User: The target is a YdeI/OmpD-associated family protein: MTANANPGFRHATPEEIQALLESDATLARSWEALTPLARNEWICWTISAKQEATRAKRRARLHEEVTDGKKRPCCWPGCPHRREAARKWIEP
The starting binder is this nanobody: EVQLVESGGGVVQPGGSLRLSCAASGFDFEYYGMSWVRQAPGKGPEWVSYIYANGKYERYADSVKGRFTISRDNSKNTLYLQMNSLRPEDTALYYCAKPHYSGKGMYFDLSSQGTLVTVSS

Folding the sequences together gives this model.
């Protein structure tokens, strides 16, 4: 199979993250201040979890850390759907 | 199975204080923000307060700001609500709730029994 990396790829915002943004204006402001690439990293990291317990943990960390001003999830190697762009990405 | 057991309700005079507790089990309590929701007789549910999973940030309905304090102890899987300067309009059945997520925001399921707070002179 040919690799399907797409540097322009962006995940749609999942309903559980949209729900957090709609319910917490402080989070929403911090989220809007992120670059599009940073938002995609948080989304991809959250939705890549297979187990619900891990996904819930990542949702909670997203909520808290983005509110605290963190720009990307710790130790995340980058969205595999954008792998080539992740090596070269800098804030747009 | 998720279980939430509220306690600490009672009858108090206006201006009084109560501390509610909610014992949580059946889920990883420390990974979820939690809410208090109340329902006065004959009325719909009213969101009261929310606390982040790590306990670092709190949110309050305007009707309780400055009087109520939400807190949690993740080591005991327990949520608290300190209610001061109670008023007759605070009379309600109080529930703790775990969040559900949808495209319209966070929702809180009121499947527990709650704890009754009655404020009367």
């Amino acid at each position: 199979m040919t690799a399907n990396a797409n540097p322009g790829f962006r995940h749609a915002t999942p309903e559980e993250i949209q729900a957090l943004l709609e319910s917490d204006a402080t989070l929403a402001r911090s989220w809007e201040a992120l670059t599009p690439l940073a938002r995609n990293e948080w989304i991809c990291w959250t939705i890549s979890a297979k187990q619900e317990a891990t996904r819930a943990k990542r949702r909670a960390r997203l909520h808290e850390e983005v509110t605290d001003g963190k720009k990307r999830p710790c130790c995340w190697p980058g969205c595999p759907h954008r792998r080539e762009a992740a090596r070269k990405w800098i804030e747009p | 199975e998720v279980q939430l057991v509220e306690s600490g309700g009672g009858v108090v005079q206006p201006g009084g204080s109560l501390r509610l507790s909610c014992a949580a089990s059946g889920f990883d309590f420390e990974y979820y923000g939690m809410s208090w929701v109340r329902q006065a007789p004959g009325k719909g549910p009213e969101w009261v307060s929310y606390i982040y999973a790590n306990g670092k940030y709190e949110r309050y309905a305007d009707s309780v700001k400055g009087r109520f304090t939400i807190s949690r102890d993740n080591s005991k899987n327990t949520l608290y609500l300190q209610m001061n300067s109670l008023r007759p309009e605070d009379t309600a059945l109080y529930y703790c709730a775990k969040p559900h997520y949808s495209g319209k925001g966070m929702y809180f399921d009121l499947s527990s029994q709650g704890t009754l707070v009655t404020v009367s002179s």
How does it sit on the target?

Model: It covers a mostly helical surface. Numbering each chain sequentially, without an antibody scheme, binder Y50, Y52, N54, K56, Y57 and R59 face target D24, H63, E64, T67 and D68. Binder Y31 and Y32 rest on target K57 and A56, while binder Y101 and M106 lie along the target helix spanning E16 to S23. All structures and binding effects here are computed predictions rather than measurements.

User: Binder Y32 rests against target A56. Is the Y32->I variant predicted to be worse at binding than the starting design?

Model: Yes, it is predicted to be far worse. No reliable complex emerges, perhaps because short, branched isoleucine cannot cover the alanine as a flat ring does.

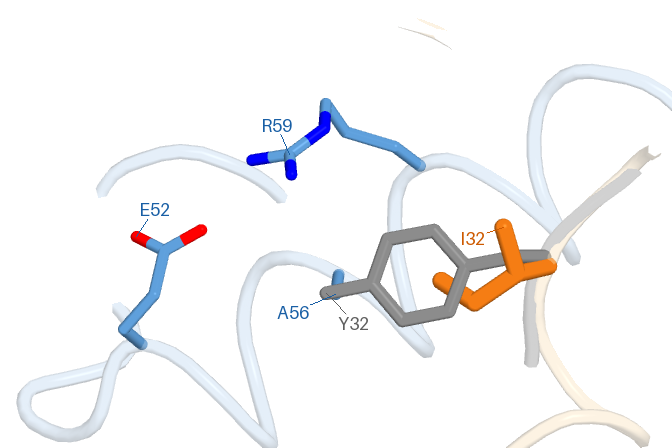
Y32->I near target E52, A56 and R59, with the old side chain gray, the new one orange and target residues blue. In every panel, a dashed line is a polar contact in that particular model; the discussion ignores those that don't recur across predictions.

User: Binder R59 forms a salt bridge with target D24. Can you help me understand how R59->H affects recognition?

Model: Predicted recognition suffers badly, and the binder's placement becomes uncertain. Histidine is shorter and mostly neutral, so this design may miss the charge pairing.

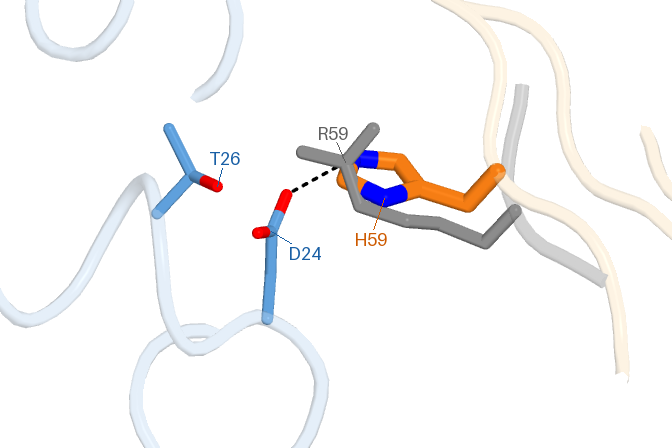
Binder R59->H near target D24 and T26.

User: Binder Y52 hydrogen-bonds to target D24 and H63 and lies against H63 and E64. Would Y52->N make the binder better?

Model: Probably not; it looks far worse in the prediction, with no clear docking arrangement. Asparagine is polar but likely too short to bridge the target's loop and helix.

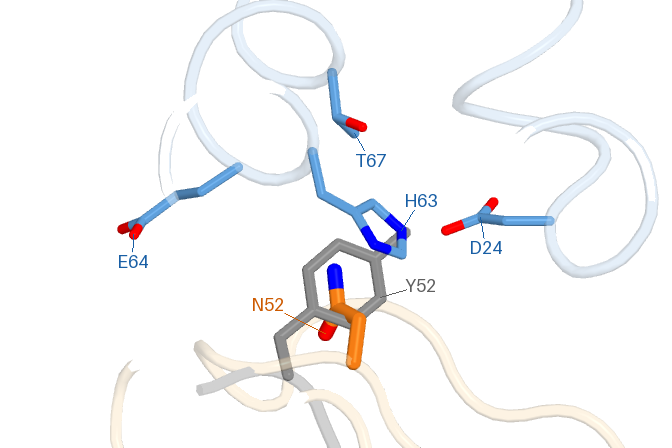
Y52->N near target D24, H63, E64 and T67.

User: Binder Y31 leans on target K57. Is weaker binding predicted for Y31->F?

Model: Yes, much weaker binding is predicted, and the complex is poorly defined. Only the hydroxyl is removed, which suggests it matters, although the contacts do not show why.

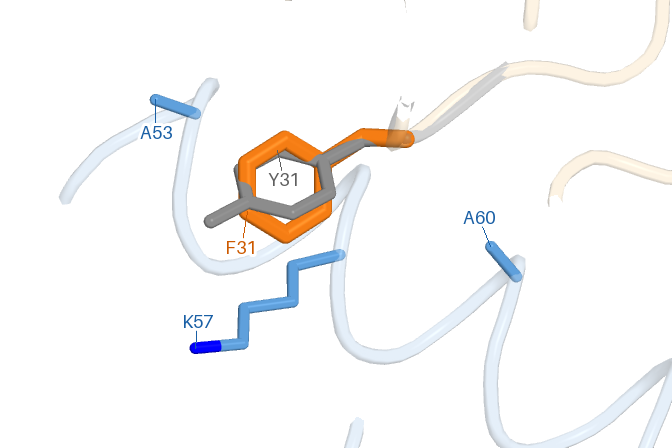
Y31->F laid onto the starting pose, near target A53, K57 and A60.

User: At that same contact with target K57, is Y31->L worse than the start?

Model: Yes, far worse by prediction, with no dependable placement. Leucine lacks both ring and hydroxyl, so hydrophobicity alone seems insufficient here.

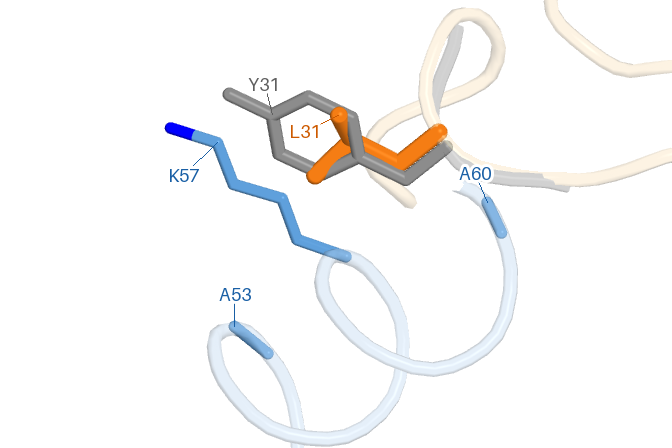
Y31->L laid onto the starting pose, near target A53, K57 and A60.

User: Returning to binder Y32, against target A56, how does Y32->P affect recognition?

Model: Modelled recognition suffers greatly, and no convincing fit appears. Like isoleucine, proline removes the aromatic surface, and it may also distort the loop.

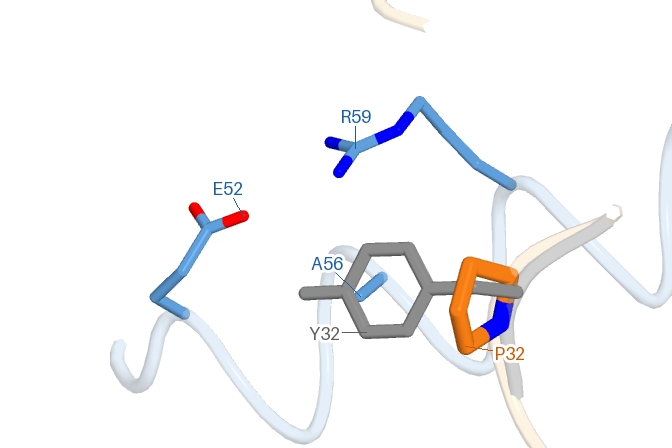
Y32->P laid onto the starting pose, near target E52, A56 and R59.

User: Binder N54 touches target E64 and hydrogen-bonds to it, including through backbone. Would N54->S make the binder better?

Model: Probably, yes; predicted binding improves, and this design becomes the current lead. S54 keeps a hydrogen bond to target E64 without the backbone bond or packing, and binder K56 now settles against E64. The smaller serine may leave its neighbours more room around the glutamate.

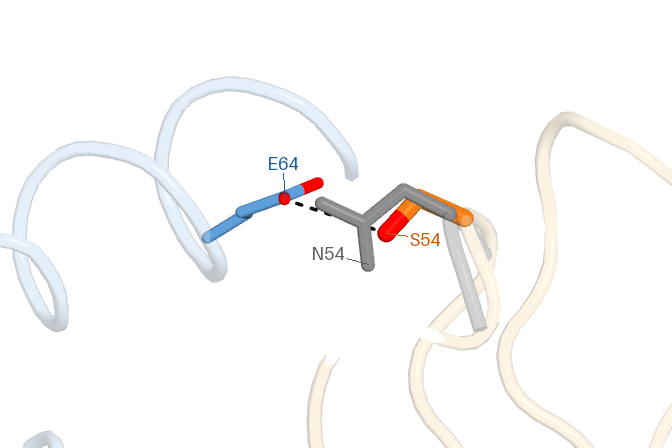
N54->S near target E64.

User: With S54 in place, consider binder R59 and its salt bridge to target D24. Would the R59->H variant be expected to bind less well than the current lead?

Model: No, better binding is expected, and the current lead now carries both mutations. H59 hydrogen-bonds to target D24 and nestles against it, though binder Y101 loses a hydrogen bond to target R59. The same mutation fares badly alongside N54, so its value depends on the background. Possibly serine lets this region seat in a way that suits the shorter histidine.

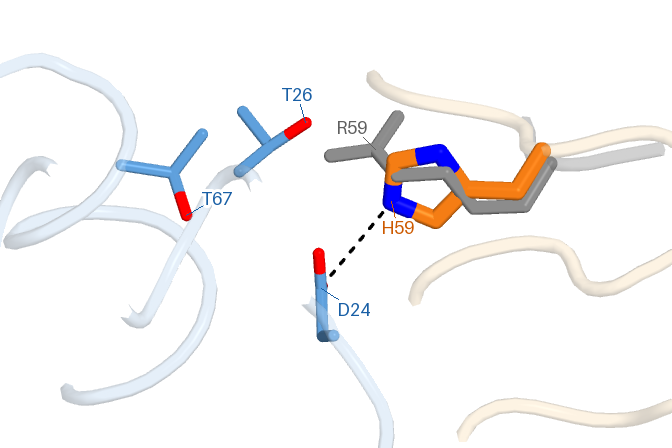
Binder R59->H near target D24, T26 and T67.

User: Binder S102 only grazes target E15 and A19. Is S102->W predicted to be worse at binding than the current lead?

Model: Yes, it is computed to be far worse. Tryptophan merely brushes target E15 and loses A19, suggesting there is no pocket to receive its bulk.

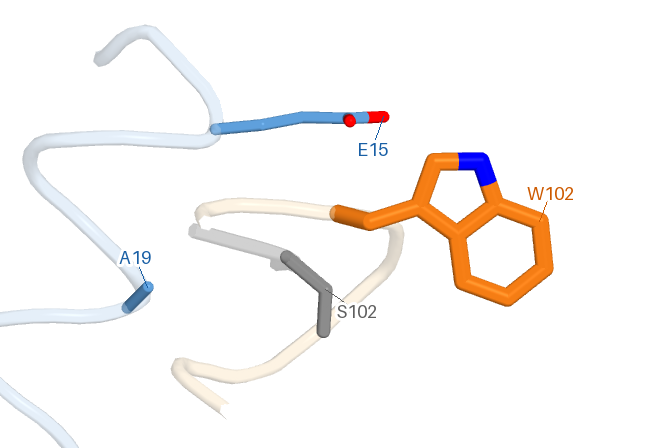
S102->W near target E15 and A19.

User: Binder G105 makes faint contact with target A19, E22 and S23. I wonder what G105->L does to recognition.

Model: Predicted recognition falls sharply, leaving no trustworthy arrangement. A side chain here may crowd the target helix or disfavor a backbone turn that glycine allows.

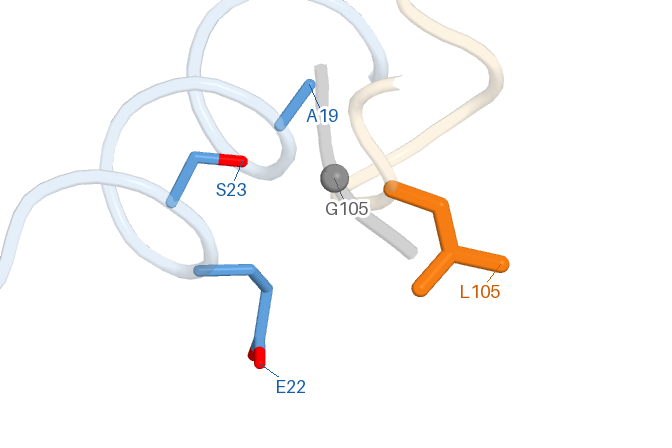
G105->L laid onto the current lead's pose, near target A19, E22 and S23.

User: Binder Y57 lies across target E64, T67 and D68 and hydrogen-bonds to D68. Would Y57->K improve the binder?

Model: Probably not; modelled binding looks far worse, and the docking is unresolved. Lysine complements the acidic patch in charge, but apparently cannot replace the ring's broad packing.

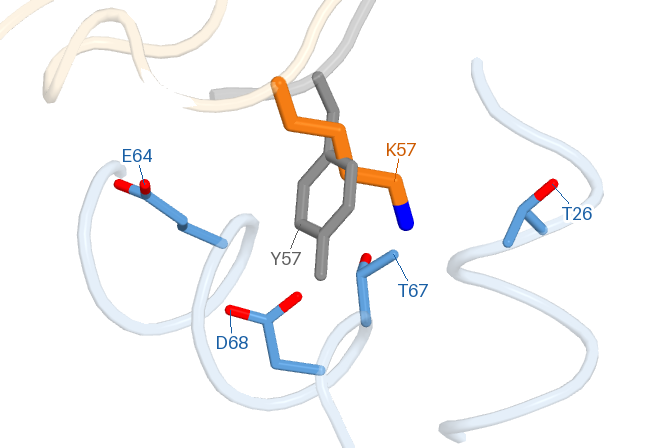
Y57->K near target T26, E64, T67 and D68.

User: Binder Y50 sits against target H63. Would the Y50->W variant be expected to bind less well?

Model: Yes, much weaker binding is predicted, with no settled orientation. Tryptophan is still aromatic, but its larger ring system may not fit beside the histidine.

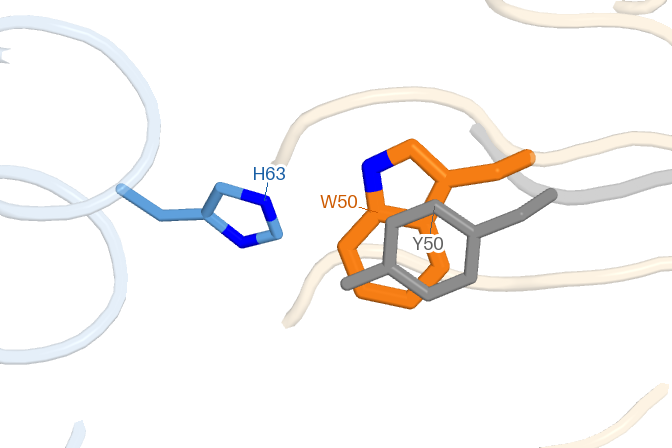
Y50->W near target H63.

User: Back at binder G105, which skims target A19, E22 and S23, is G105->N worse than the current lead?

Model: Yes, it is predicted to be far worse and cannot be placed reliably. Both a polar and a hydrophobic replacement lose, pointing to glycine's small size or flexibility as the useful property.

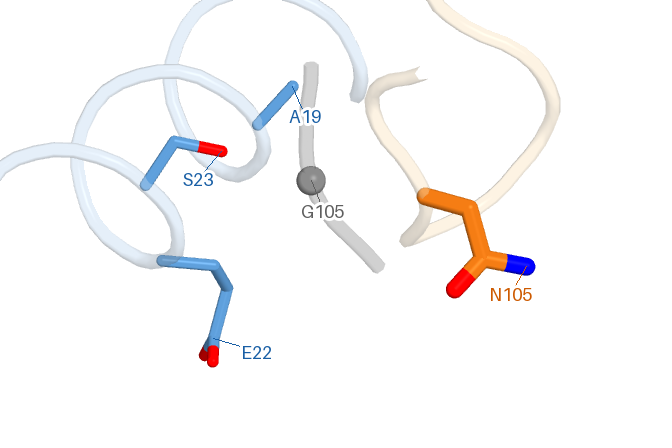
G105->N laid onto the current lead's pose, near target A19, E22 and S23.

User: How does Y50->R, replacing the binder's ring against target H63, affect recognition?

Model: Computed recognition suffers heavily, and the binding geometry is unclear. Taken with the tryptophan design, this suggests the site prefers a ring of tyrosine's size.

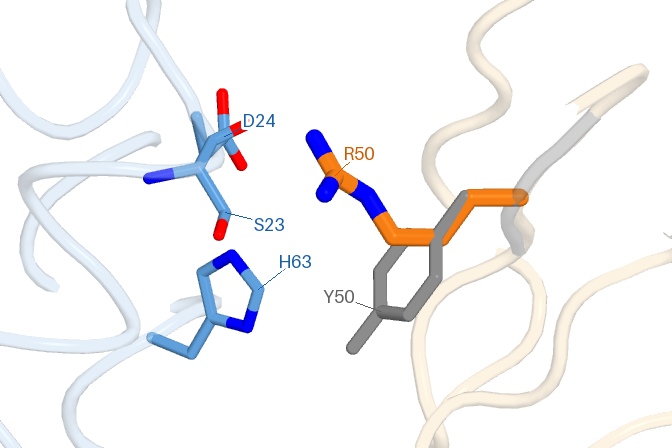
Y50->R laid onto the current lead's pose, near target S23, D24 and H63.

User: Would Y57->N, where the binder covers target E64, T67 and D68, make it better?

Model: Probably not; predicted binding is far worse. N57 keeps a hydrogen bond to target D68 but loses the packing. Binder A53 gains a backbone hydrogen bond to target E64, yet binder Y52 loses its hydrogen bond to target H63, and binder K56 loses both its E64 contact and its D68 salt bridge. The ring seems to hold neighbouring contacts in position too.

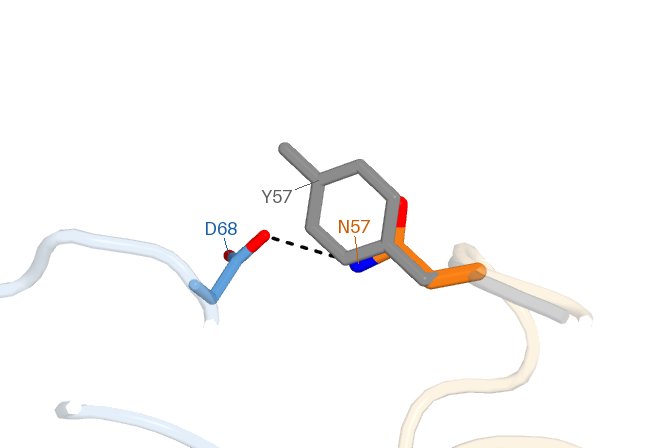
Y57->N near target D68, with the old binder laid onto the new pose.

User: Is weaker binding predicted for Y32->R, at the binder's contact with target A56?

Model: Yes, far weaker binding is predicted, without a well-defined complex. Arginine, like isoleucine and proline, lacks the aromatic face that this small alanine seems to favor.

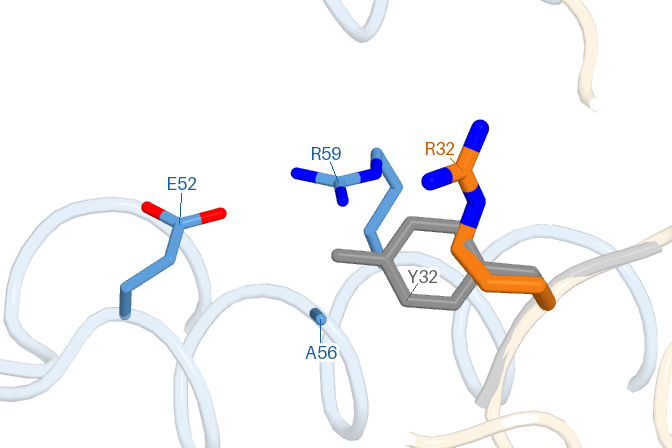
Y32->R laid onto the current lead's pose, near target E52, A56 and R59.

User: Binder Y101 nestles among target E16, A19, L20 and R59. Is Y101->L expected to be worse at binding?

Model: Yes, far worse in the prediction. Leucine still meets target E16, A19 and L20 but misses R59, while binder M106 loses its contact with target L20 and its backbone hydrogen bond to S23. Tyrosine's reach across both helices probably steadies the whole loop.

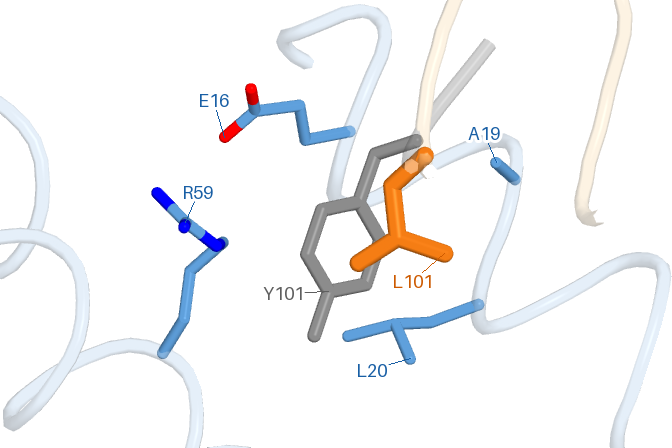
Y101->L near target E16, A19, L20 and R59.

User: Among those same target residues, what does Y101->K do to recognition?

Model: Recognition is predicted to drop steeply, and no credible fit emerges. Lysine has length but no ring, and its charge may be unwelcome beside target L20 and R59.

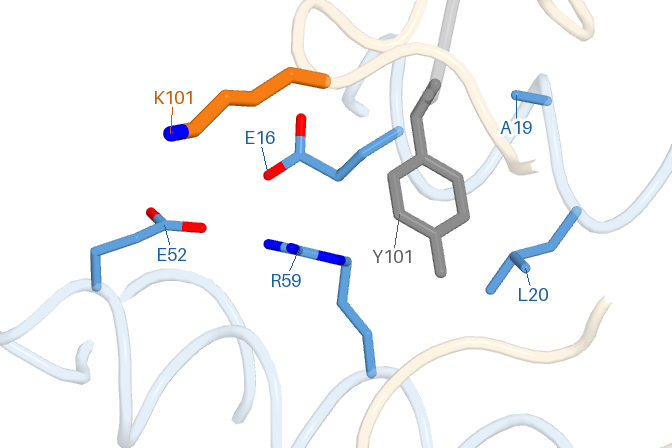
Y101->K near target E16, A19, L20, E52 and R59.

User: Binder K56 rests on target E64 and forms a salt bridge with D68. Would K56->G make the binder better?

Model: Probably not; modelled binding is far worse, and the binder's position is in doubt. Glycine removes the side chain that serves both acidic residues, and may also loosen the loop.

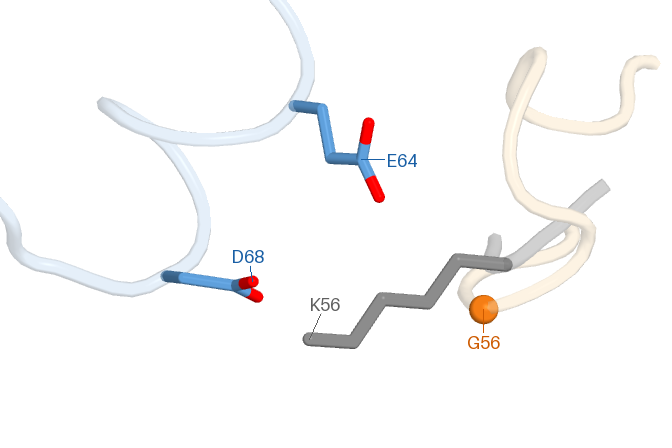
K56->G near target E64 and D68.

User: Which design ranks best overall?

Model: The one carrying N54->S and R59->H: EVQLVESGGGVVQPGGSLRLSCAASGFDFEYYGMSWVRQAPGKGPEWVSYIYASGKYEHYADSVKGRFTISRDNSKNTLYLQMNSLRPEDTALYYCAKPHYSGKGMYFDLSSQGTLVTVSS
It is predicted to bind far better than the start, with moderate confidence in the modelled interface.

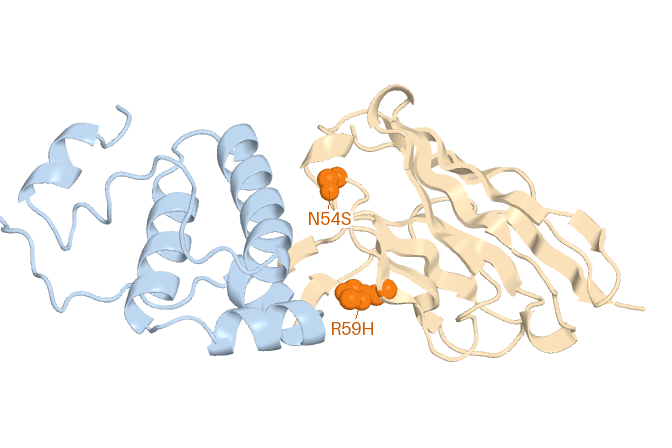
The whole final complex, with the target pale blue, the binder pale orange and the side chains changed by N54->S and R59->H as orange spheres.

User: What does this target want from a binder?

Model: The predictions favor a face rich in tyrosine, whose ring lies against the helices while its hydroxyl can hydrogen-bond. Binder Y31 and Y32 cover target A53, A56 and K57. Binder Y50, Y52 and Y57 cover target H63, E64, T67 and D68, and binder Y101 spans from target E16, A19 and L20 to R59, supported by binder M106.

For the acidic residues, they favor a small polar serine at binder position 54 facing target E64, lysine at 56 facing D68, and histidine at 59 facing D24, the last only once S54 is present.

They disfavor replacing these tyrosines, even with another aromatic at 31 or 50, trading a ring for a positive charge, stripping the side chain from binder K56, or adding bulk at binder S102 and G105.